# A nanobody against holo-[acyl-carrier-protein] synthase

The target is holo-[acyl-carrier-protein] synthase from a candidate division WOR-3 bacterium, an enzyme that attaches the phosphopantetheine arm to acyl carrier protein. The site is a largely helical surface with an adjoining strand, mixing aromatic and basic side chains. The binder is a 126-residue nanobody.

Target sequence: MTLFKMISVGVDIVSVRRISFLIEKYGNRFLERVYSKRERNYCNGKKDPPICFAGKFAAKEAVIKALSLKNVSLKNIEILNSDGAPFVVVNGEVINGVSISVSHERDFAVAVCAFIKEV

Starting nanobody: EVQLVESGGGLVQAGDSLRLSCTASGRTSGIKLMAWFRQAPGKEREFVSVILPFIGLTDYADSVRGRFSISADSAKNTVYLQMNSLKPEDTAVYYCAVTNYLTGSTYFEPEDYDHWGQGTQVTVSS

Structure prediction before any mutation:
Amino acid sequence: MTLFKMISVGVDIVSVRRISFLIEKYGNRFLERVYSKRERNYCNGKKDPPICFAGKFAAKEAVIKALSLKNVSLKNIEILNSDGAPFVVVNGEVINGVSISVSHERDFAVAVCAFIKEV
Amino acid sequence: EVQLVESGGGLVQAGDSLRLSCTASGRTSGIKLMAWFRQAPGKEREFVSVILPFIGLTDYADSVRGRFSISADSAKNTVYLQMNSLKPEDTAVYYCAVTNYLTGSTYFEPEDYDHWGQGTQVTVSS
């Protein structure tokens, strides 16, 4: 019997201006519903926090798509960093076998999540 | 692709209530914004109300705030607009709109939405 490796990919794009608008409009009502305390502390330490928040939003959506997650709050899909490398925690559990890449261009953040599983 | 079907429009008297429904079908997971717009004859399509289901927040145009209420039933992929204390000025075709993306700047503009229903007529006589 030969095991195949399957790759699931998710991608998402988010406007930094839209994230800035939601932060300005709703403040912590938006931030606390979408981002964990650790994520908010991380992004609020950045030079331009809305860019960081947009990147994490896009990454959370990419994870949802790649893992086919259902009924999981965005707050509970954490995009965290260790030694500059991102890793994913879902409902408190570190997810192995995922790779995340986030890119920013002035007005947008794009994130890709690749998930490799044996079938 | 998402398809939207509005219902619940009709002819009513000033002061009456109506409830509009919009049911989404197709690829409905991940909808970020669900909104109602309206267009009166000879006027541009204007924002009425929005719900952001992923964070449970709502907003309204000033002209309808306090009279209209937006809600969603995620199990039925349906958004509702409860319209109370209707005025002749509310006469318009009402459109349901959605988007899966946070790529626009705000949520007040028709360009912020990428799927639209065919509209339902609401007529309020004086």

Numbering runs sequentially along each chain, with no antibody scheme applied. All structures and outcomes here come from computed models of the complex, and none is measured. Each variant is built on the best design so far, the reference, and compared with it.

## CDR2 and CDR3 across the site

Ile55Phe/Leu57Lys, in CDR2, probably leaves the binder holding the target far less tightly. In the reference, Ile55 packs on the target's Phe30 and Arg33, and Leu57 lies against Tyr26, Arg29 and Arg33. The variant has no reliable pose. A ring may crowd the site, or lysine may be repelled by the arginines.

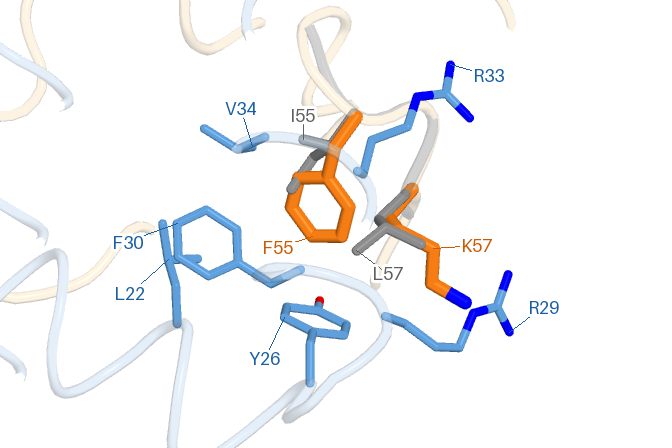
Ile55Phe/Leu57Lys near the target's Tyr26, Arg29, Phe30 and Arg33, with old side chains gray, new ones orange and target residues blue. Each close-up shows one of several predicted models, with close polar atoms joined by dashes; the text counts only contacts that most of the models share.

Adding Gly104Phe/Phe108Leu to CDR3 should make binding much weaker. The backbone of Gly104 hydrogen-bonds to the target's Ser15 and Arg18, while the binder's Phe108 rests on the target's Phe21. With no dependable model of this complex, we can only suspect crowding at 104, the loss of a ring at 108, or both.

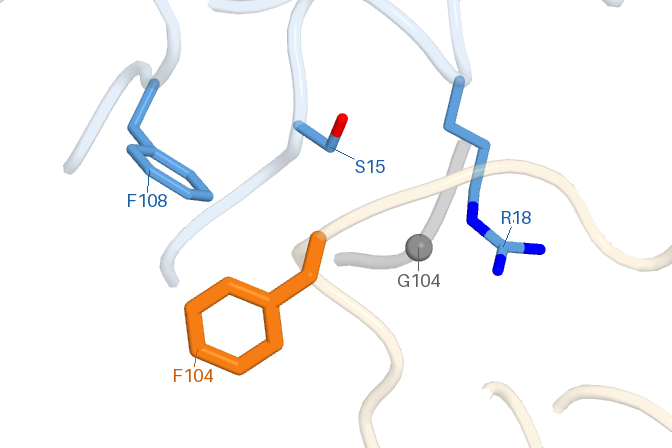
Gly104Phe with the target's Ser15, Arg18 and Phe108.

Judged against the reference, Ser105Ile/Asp112Asn, also in CDR3, confers greatly diminished predicted binding. Ser105 hydrogen-bonds to the target's Arg17, and Asp112 forms a salt bridge with Arg18. The variant cannot be placed with confidence, plausibly because the swaps remove a hydroxyl and a negative charge facing these arginines.

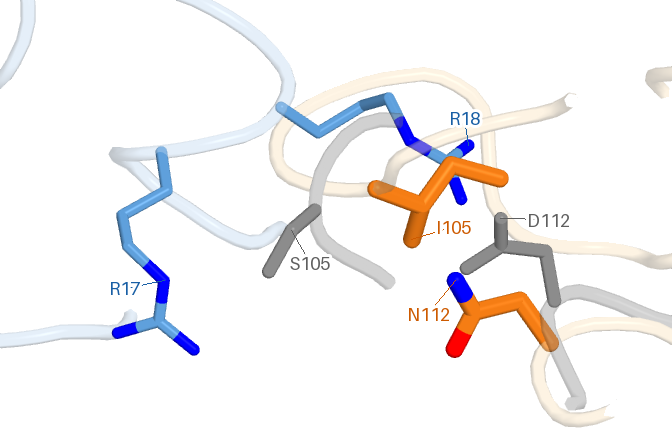
Ser105Ile/Asp112Asn laid onto the reference pose, beside the target's Arg17 and Arg18.

## The helical face

One would expect the CDR2 variant Leu57Phe to bind more weakly than the reference. The ring keeps leucine's contacts with the target's Tyr26, Arg29 and Arg33 and adds Phe30, so the contacts do not explain the loss. Perhaps leucine's shape simply fits better.

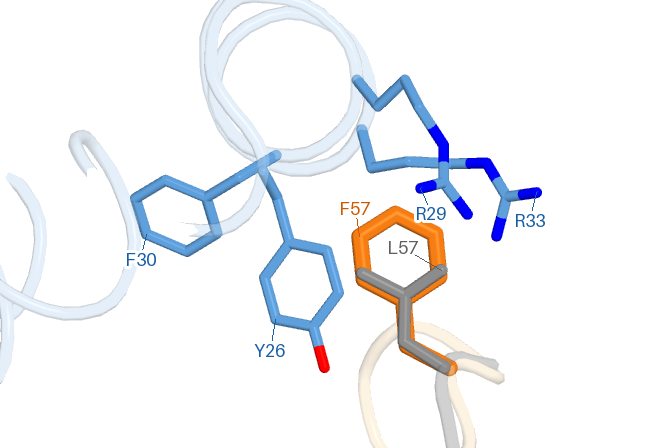
Leu57Phe among the target's Tyr26, Arg29, Phe30 and Arg33.

Lys32Leu/Thr58Gly, spanning CDR1 and CDR2, is predicted to weaken binding. Lys32 lies on the target's Phe57 and pairs with Glu61. Leucine keeps Phe57 and reaches Arg18 and Leu22 but cannot form the salt bridge, and the binder's Phe54 and Leu102 both come off Phe57. Position 58 only grazes the target's Tyr26 either way. The lost charge pair is a likely cause, though glycine could also loosen CDR2.

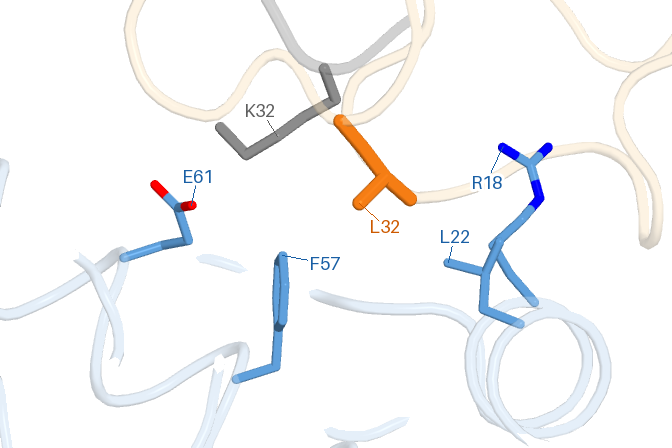
Lys32Leu with the target's Arg18, Leu22, Phe57 and Glu61.

Tyr107Arg in CDR3 probably makes the binder's grip far weaker. Tyrosine packs on the target's Phe21 and hydrogen-bonds to Tyr26, whereas arginine merely brushes Arg18. Gly104 and Thr106 also lose their backbone hydrogen bonds to the target, suggesting that the tyrosine helps seat the whole loop.

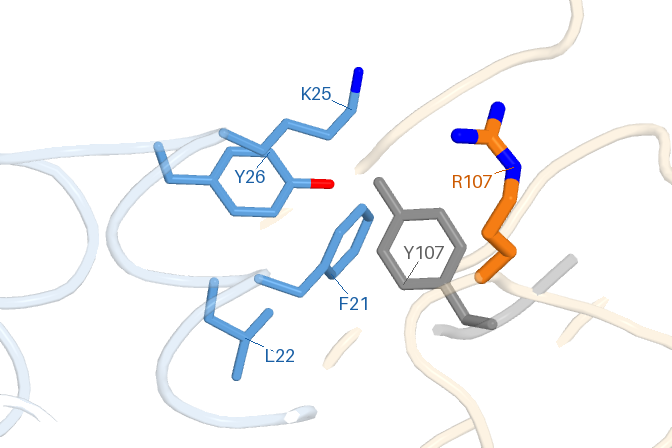
Tyr107Arg beside the target's Phe21, Leu22, Lys25 and Tyr26.

Putting Leu52Lys into CDR2 should weaken binding sharply. Leu52 makes only glancing contact with the target's Leu22 and Tyr26, yet the variant has no convincing pose. Even a lightly engaged position may be a poor place for a charge when its neighbors are hydrophobic.

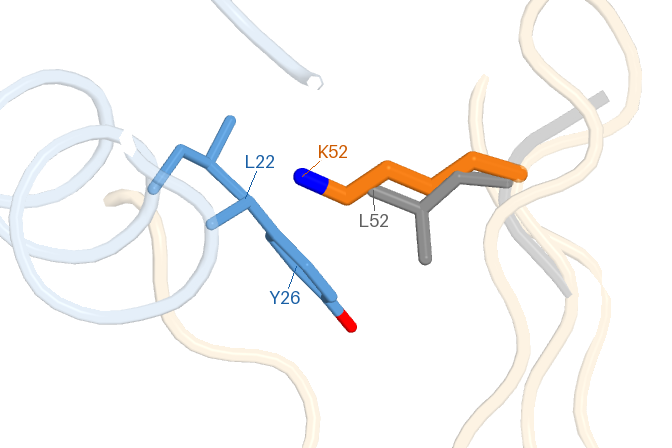
Leu52Lys laid onto the reference pose, near the target's Leu22 and Tyr26.

Against the reference, Phe108Gln in CDR3 gives much poorer computed binding. Phenylalanine packs on the target's Phe21, while glutamine finds no stable partner, and new CDR2 contacts with Leu22, Lys25 and Tyr26 do not compensate. Together with the earlier variant carrying leucine here, this suggests that the position needs a ring.

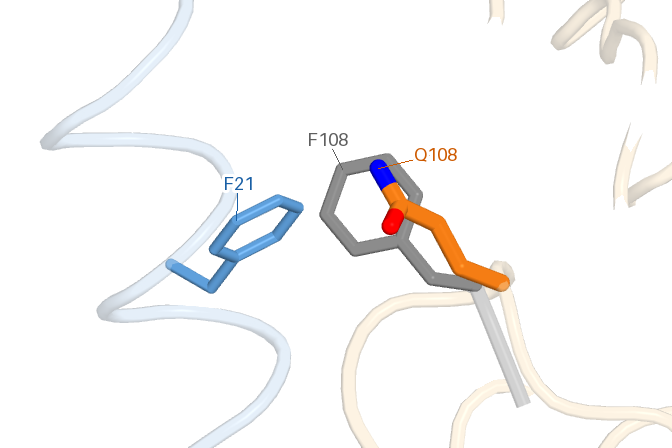
Phe108Gln beside the target's Phe21.

We would expect the CDR3 variant Thr106Val to bind more weakly. Both residues pack on the target's Phe21 and hydrogen-bond through their backbone to Arg18, so the contacts offer no explanation. The threonine hydroxyl may support the loop's shape or its solvation.

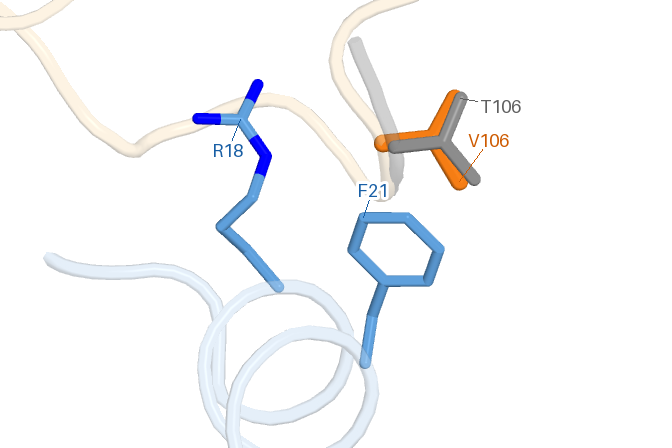
Thr106Val with the target's Arg18 and Phe21.

## The strand edge and the CDR2 rim

Thr103Leu/Ser105Asp in CDR3 strengthens predicted binding. Thr103 packs only on the target's Ile13. Leucine extends to Val14 and the target's Phe108, and its backbone picks up a hydrogen bond to Arg18 as Gly104 loses one. Asp105 turns serine's hydrogen bond with Arg17 into a salt bridge. Either swap could be responsible, and the pair becomes the new reference.

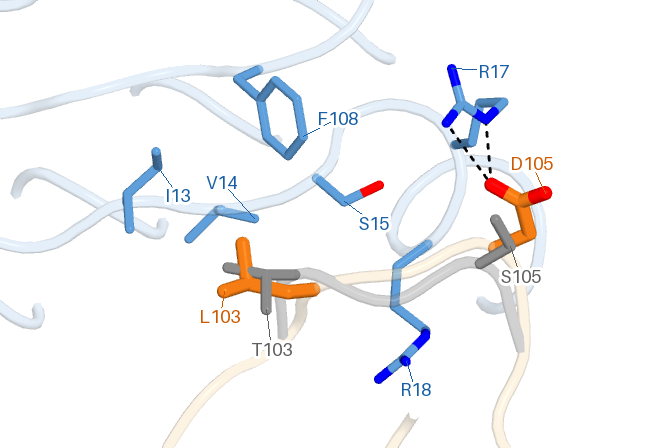
Thr103Leu/Ser105Asp with the target's Ile13, Val14, Arg17, Arg18 and Phe108.

Reverting one of them, Leu103Thr, probably leaves the binder attached less tightly. Threonine touches the target's Ile13 and Phe108 but loses Val14, and the Arg18 hydrogen bond returns to Gly104. Since Asp105 is unchanged, this isolates a contribution from leucine, likely through fuller coverage of the hydrophobic strand surface. Leu103 stays.

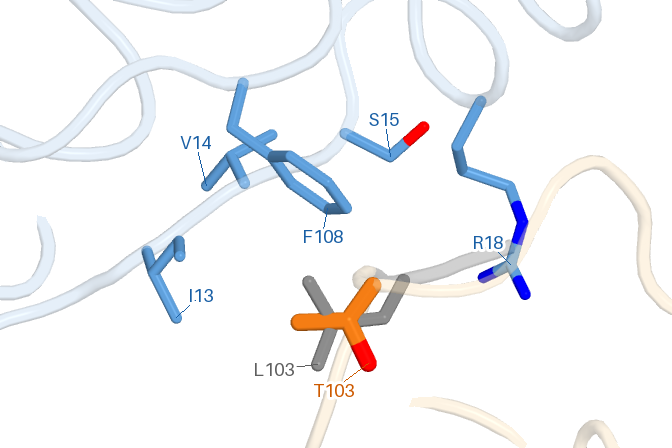
Leu103Thr against the target's Ile13, Val14, Ser15, Arg18 and Phe108.

Adding Thr58Ala to CDR2 should make little difference to binding. Both residues just skim the target's Tyr26, so the side chain appears to matter little. That points toward Lys32Leu as the cause of the earlier paired loss, although alanine is not glycine. The reference keeps Thr58.

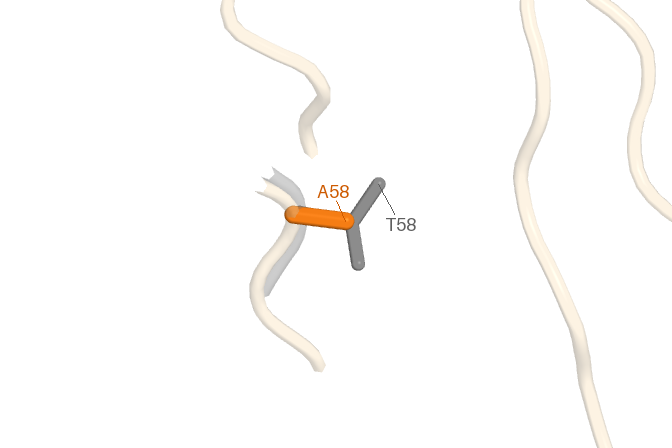
Thr58Ala, with no target residue close enough to be drawn.

Relative to the reference, Leu102Glu/Leu103Arg in CDR3 reduces predicted binding. Leu102 makes a backbone-to-backbone hydrogen bond with the target's Ser15 and packs on Arg18 and Phe57. Glutamate instead sits by Ile13, near the like charge of Asp12, while the binder's Tyr101 takes over the Ser15 bond. Arg103 keeps the backbone bond to Arg18 but loses the hydrophobic packing. The loop seems to slip register when both leucines become charged.

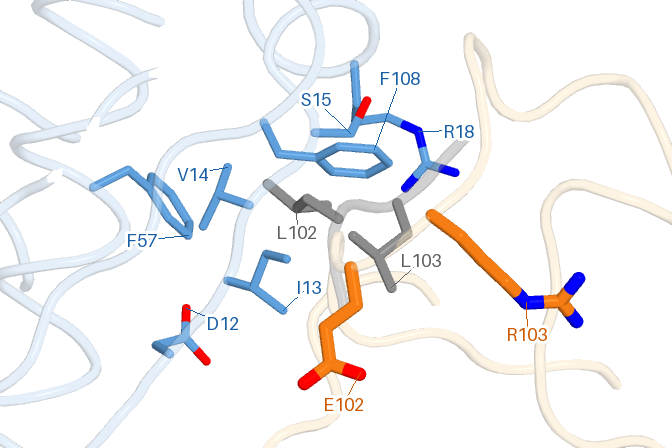
Leu102Glu/Leu103Arg with the target's Asp12, Ile13, Ser15, Arg18 and Phe57.

One would expect the CDR3 variant Asp105Glu to bind about as tightly as the reference. Glutamate still lies against the target's Arg17 but no longer forms the salt bridge, suggesting that this precise pairing is dispensable. Asp105 is retained.

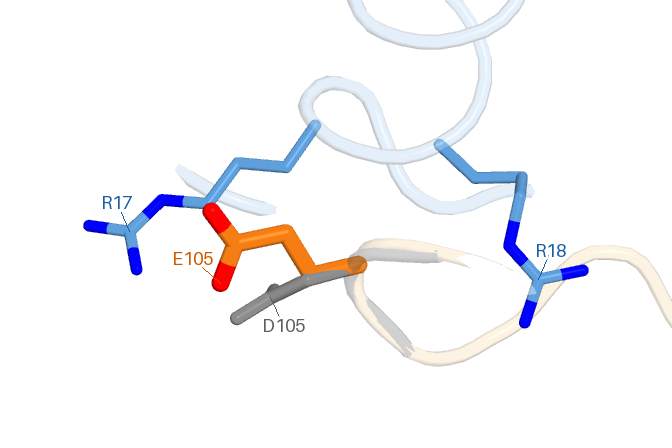
Asp105Glu near the target's Arg17 and Arg18.

Ile55Ala in CDR2 is computed to strengthen binding. Alanine gives up isoleucine's packing on the target's Phe30 and Arg33 but keeps the backbone hydrogen bond to Arg33. Meanwhile the binder's Leu57 reaches Phe30, the Thr58 backbone bonds to Tyr26, and Asp59 packs on Lys25. Less bulk apparently lets the loop settle closer, consistent with the poor showing of the pair containing Phe55. Ala55 joins the reference.

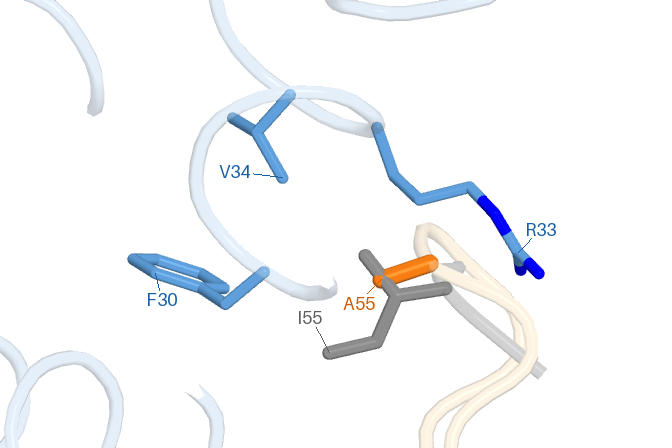
Ile55Ala beside the target's Phe30, Arg33 and Val34.

## CDR3 around the target's Arg18

Leu102Ala/Gly104Asn probably leaves binding far weaker. Alanine keeps the backbone bond to the target's Ser15 but loses leucine's packing on Arg18 and Phe57. Asn104 bonds through its backbone to Arg18, where glycine bonded to Ser15, and the binder's Leu103 loses its hold on Val14 and Arg18. Lost packing and a less accommodating backbone could both contribute.

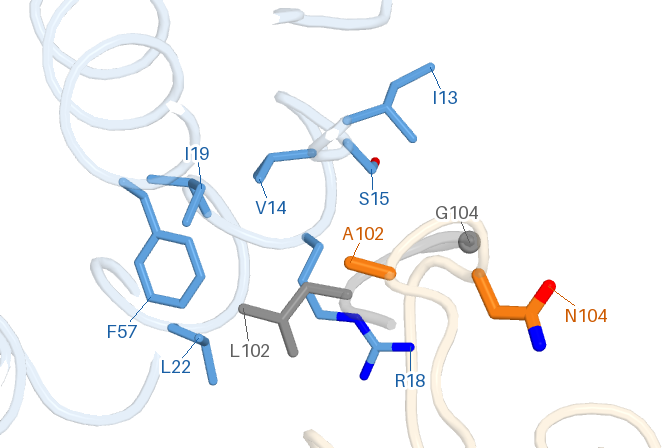
Leu102Ala/Gly104Asn with the target's Val14, Ser15, Arg18 and Phe57.

Adding Phe108Tyr/Asp112Glu should make binding tighter. Tyr108 preserves the ring on the target's Phe21, and Glu112 preserves the salt bridge with Arg18. Nearby, Gly104 trades its Ser15 hydrogen bond for one to Arg18, and Leu103 releases Val14 and Arg18. These shifts do not clearly explain the gain, and neither swap can be credited alone. Both are carried forward.

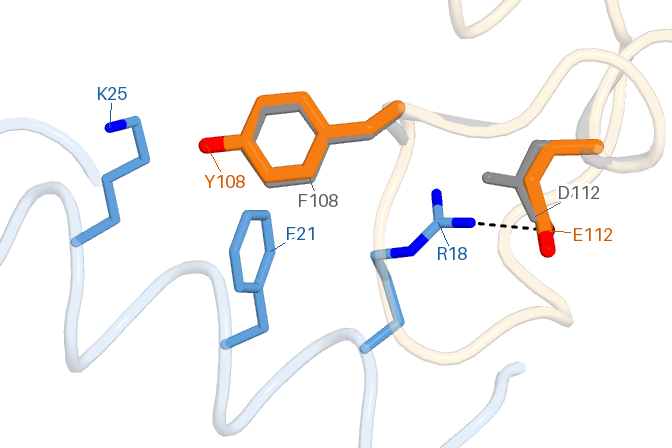
Phe108Tyr/Asp112Glu with the target's Arg18, Phe21 and Lys25.

## The whole interface

The best design overall carries Ile55Ala/Thr103Leu/Ser105Asp/Phe108Tyr/Asp112Glu. Its interface is modelled with confidence, and its predicted binding is far better than that of the starting nanobody.

Final sequence: EVQLVESGGGLVQAGDSLRLSCTASGRTSGIKLMAWFRQAPGKEREFVSVILPFAGLTDYADSVRGRFSISADSAKNTVYLQMNSLKPEDTAVYYCAVTNYLLGDTYYEPEEYDHWGQGTQVTVSS

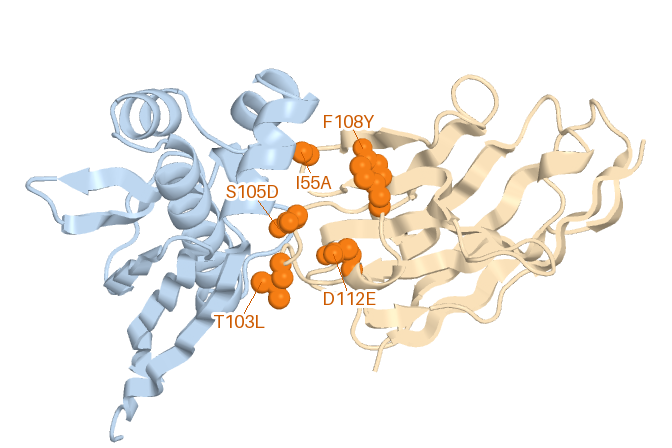
The final complex, with the target pale blue, the binder pale orange and side chains that differ from the start as orange spheres.

In CDR3, the predictions favor leucines at 102 and 103, the first on the target's Arg18 and Phe57 and the second on its Ile13 and Phe108. Glycine at 104 appears to suit the backbone hydrogen bonding around the target's Ser15 and Arg18, though it was only replaced in pairs. The target's Phe21 is best met by the binder's Thr106, Tyr107 and an aromatic ring at 108. Acidic residues at 105 and 112 complement the target's Arg17 and Arg18.

Elsewhere, the models favor the binder's Lys32 opposite the target's Glu61, leucines at 52 and 57, and a small residue at 55, while 58 tolerates alanine. The binder's Phe54, in a hydrophobic patch around the target's Val34 and Phe57, and Asp59, paired with its Lys25, also carry contacts but were never varied.

The predictions argue against new positive charges facing this basic site, polar replacements for the packing leucines and rings, and extra bulk at 55, 57 or 104. Added contacts alone are a poor guide, since a smaller side chain can give the better modelled fit.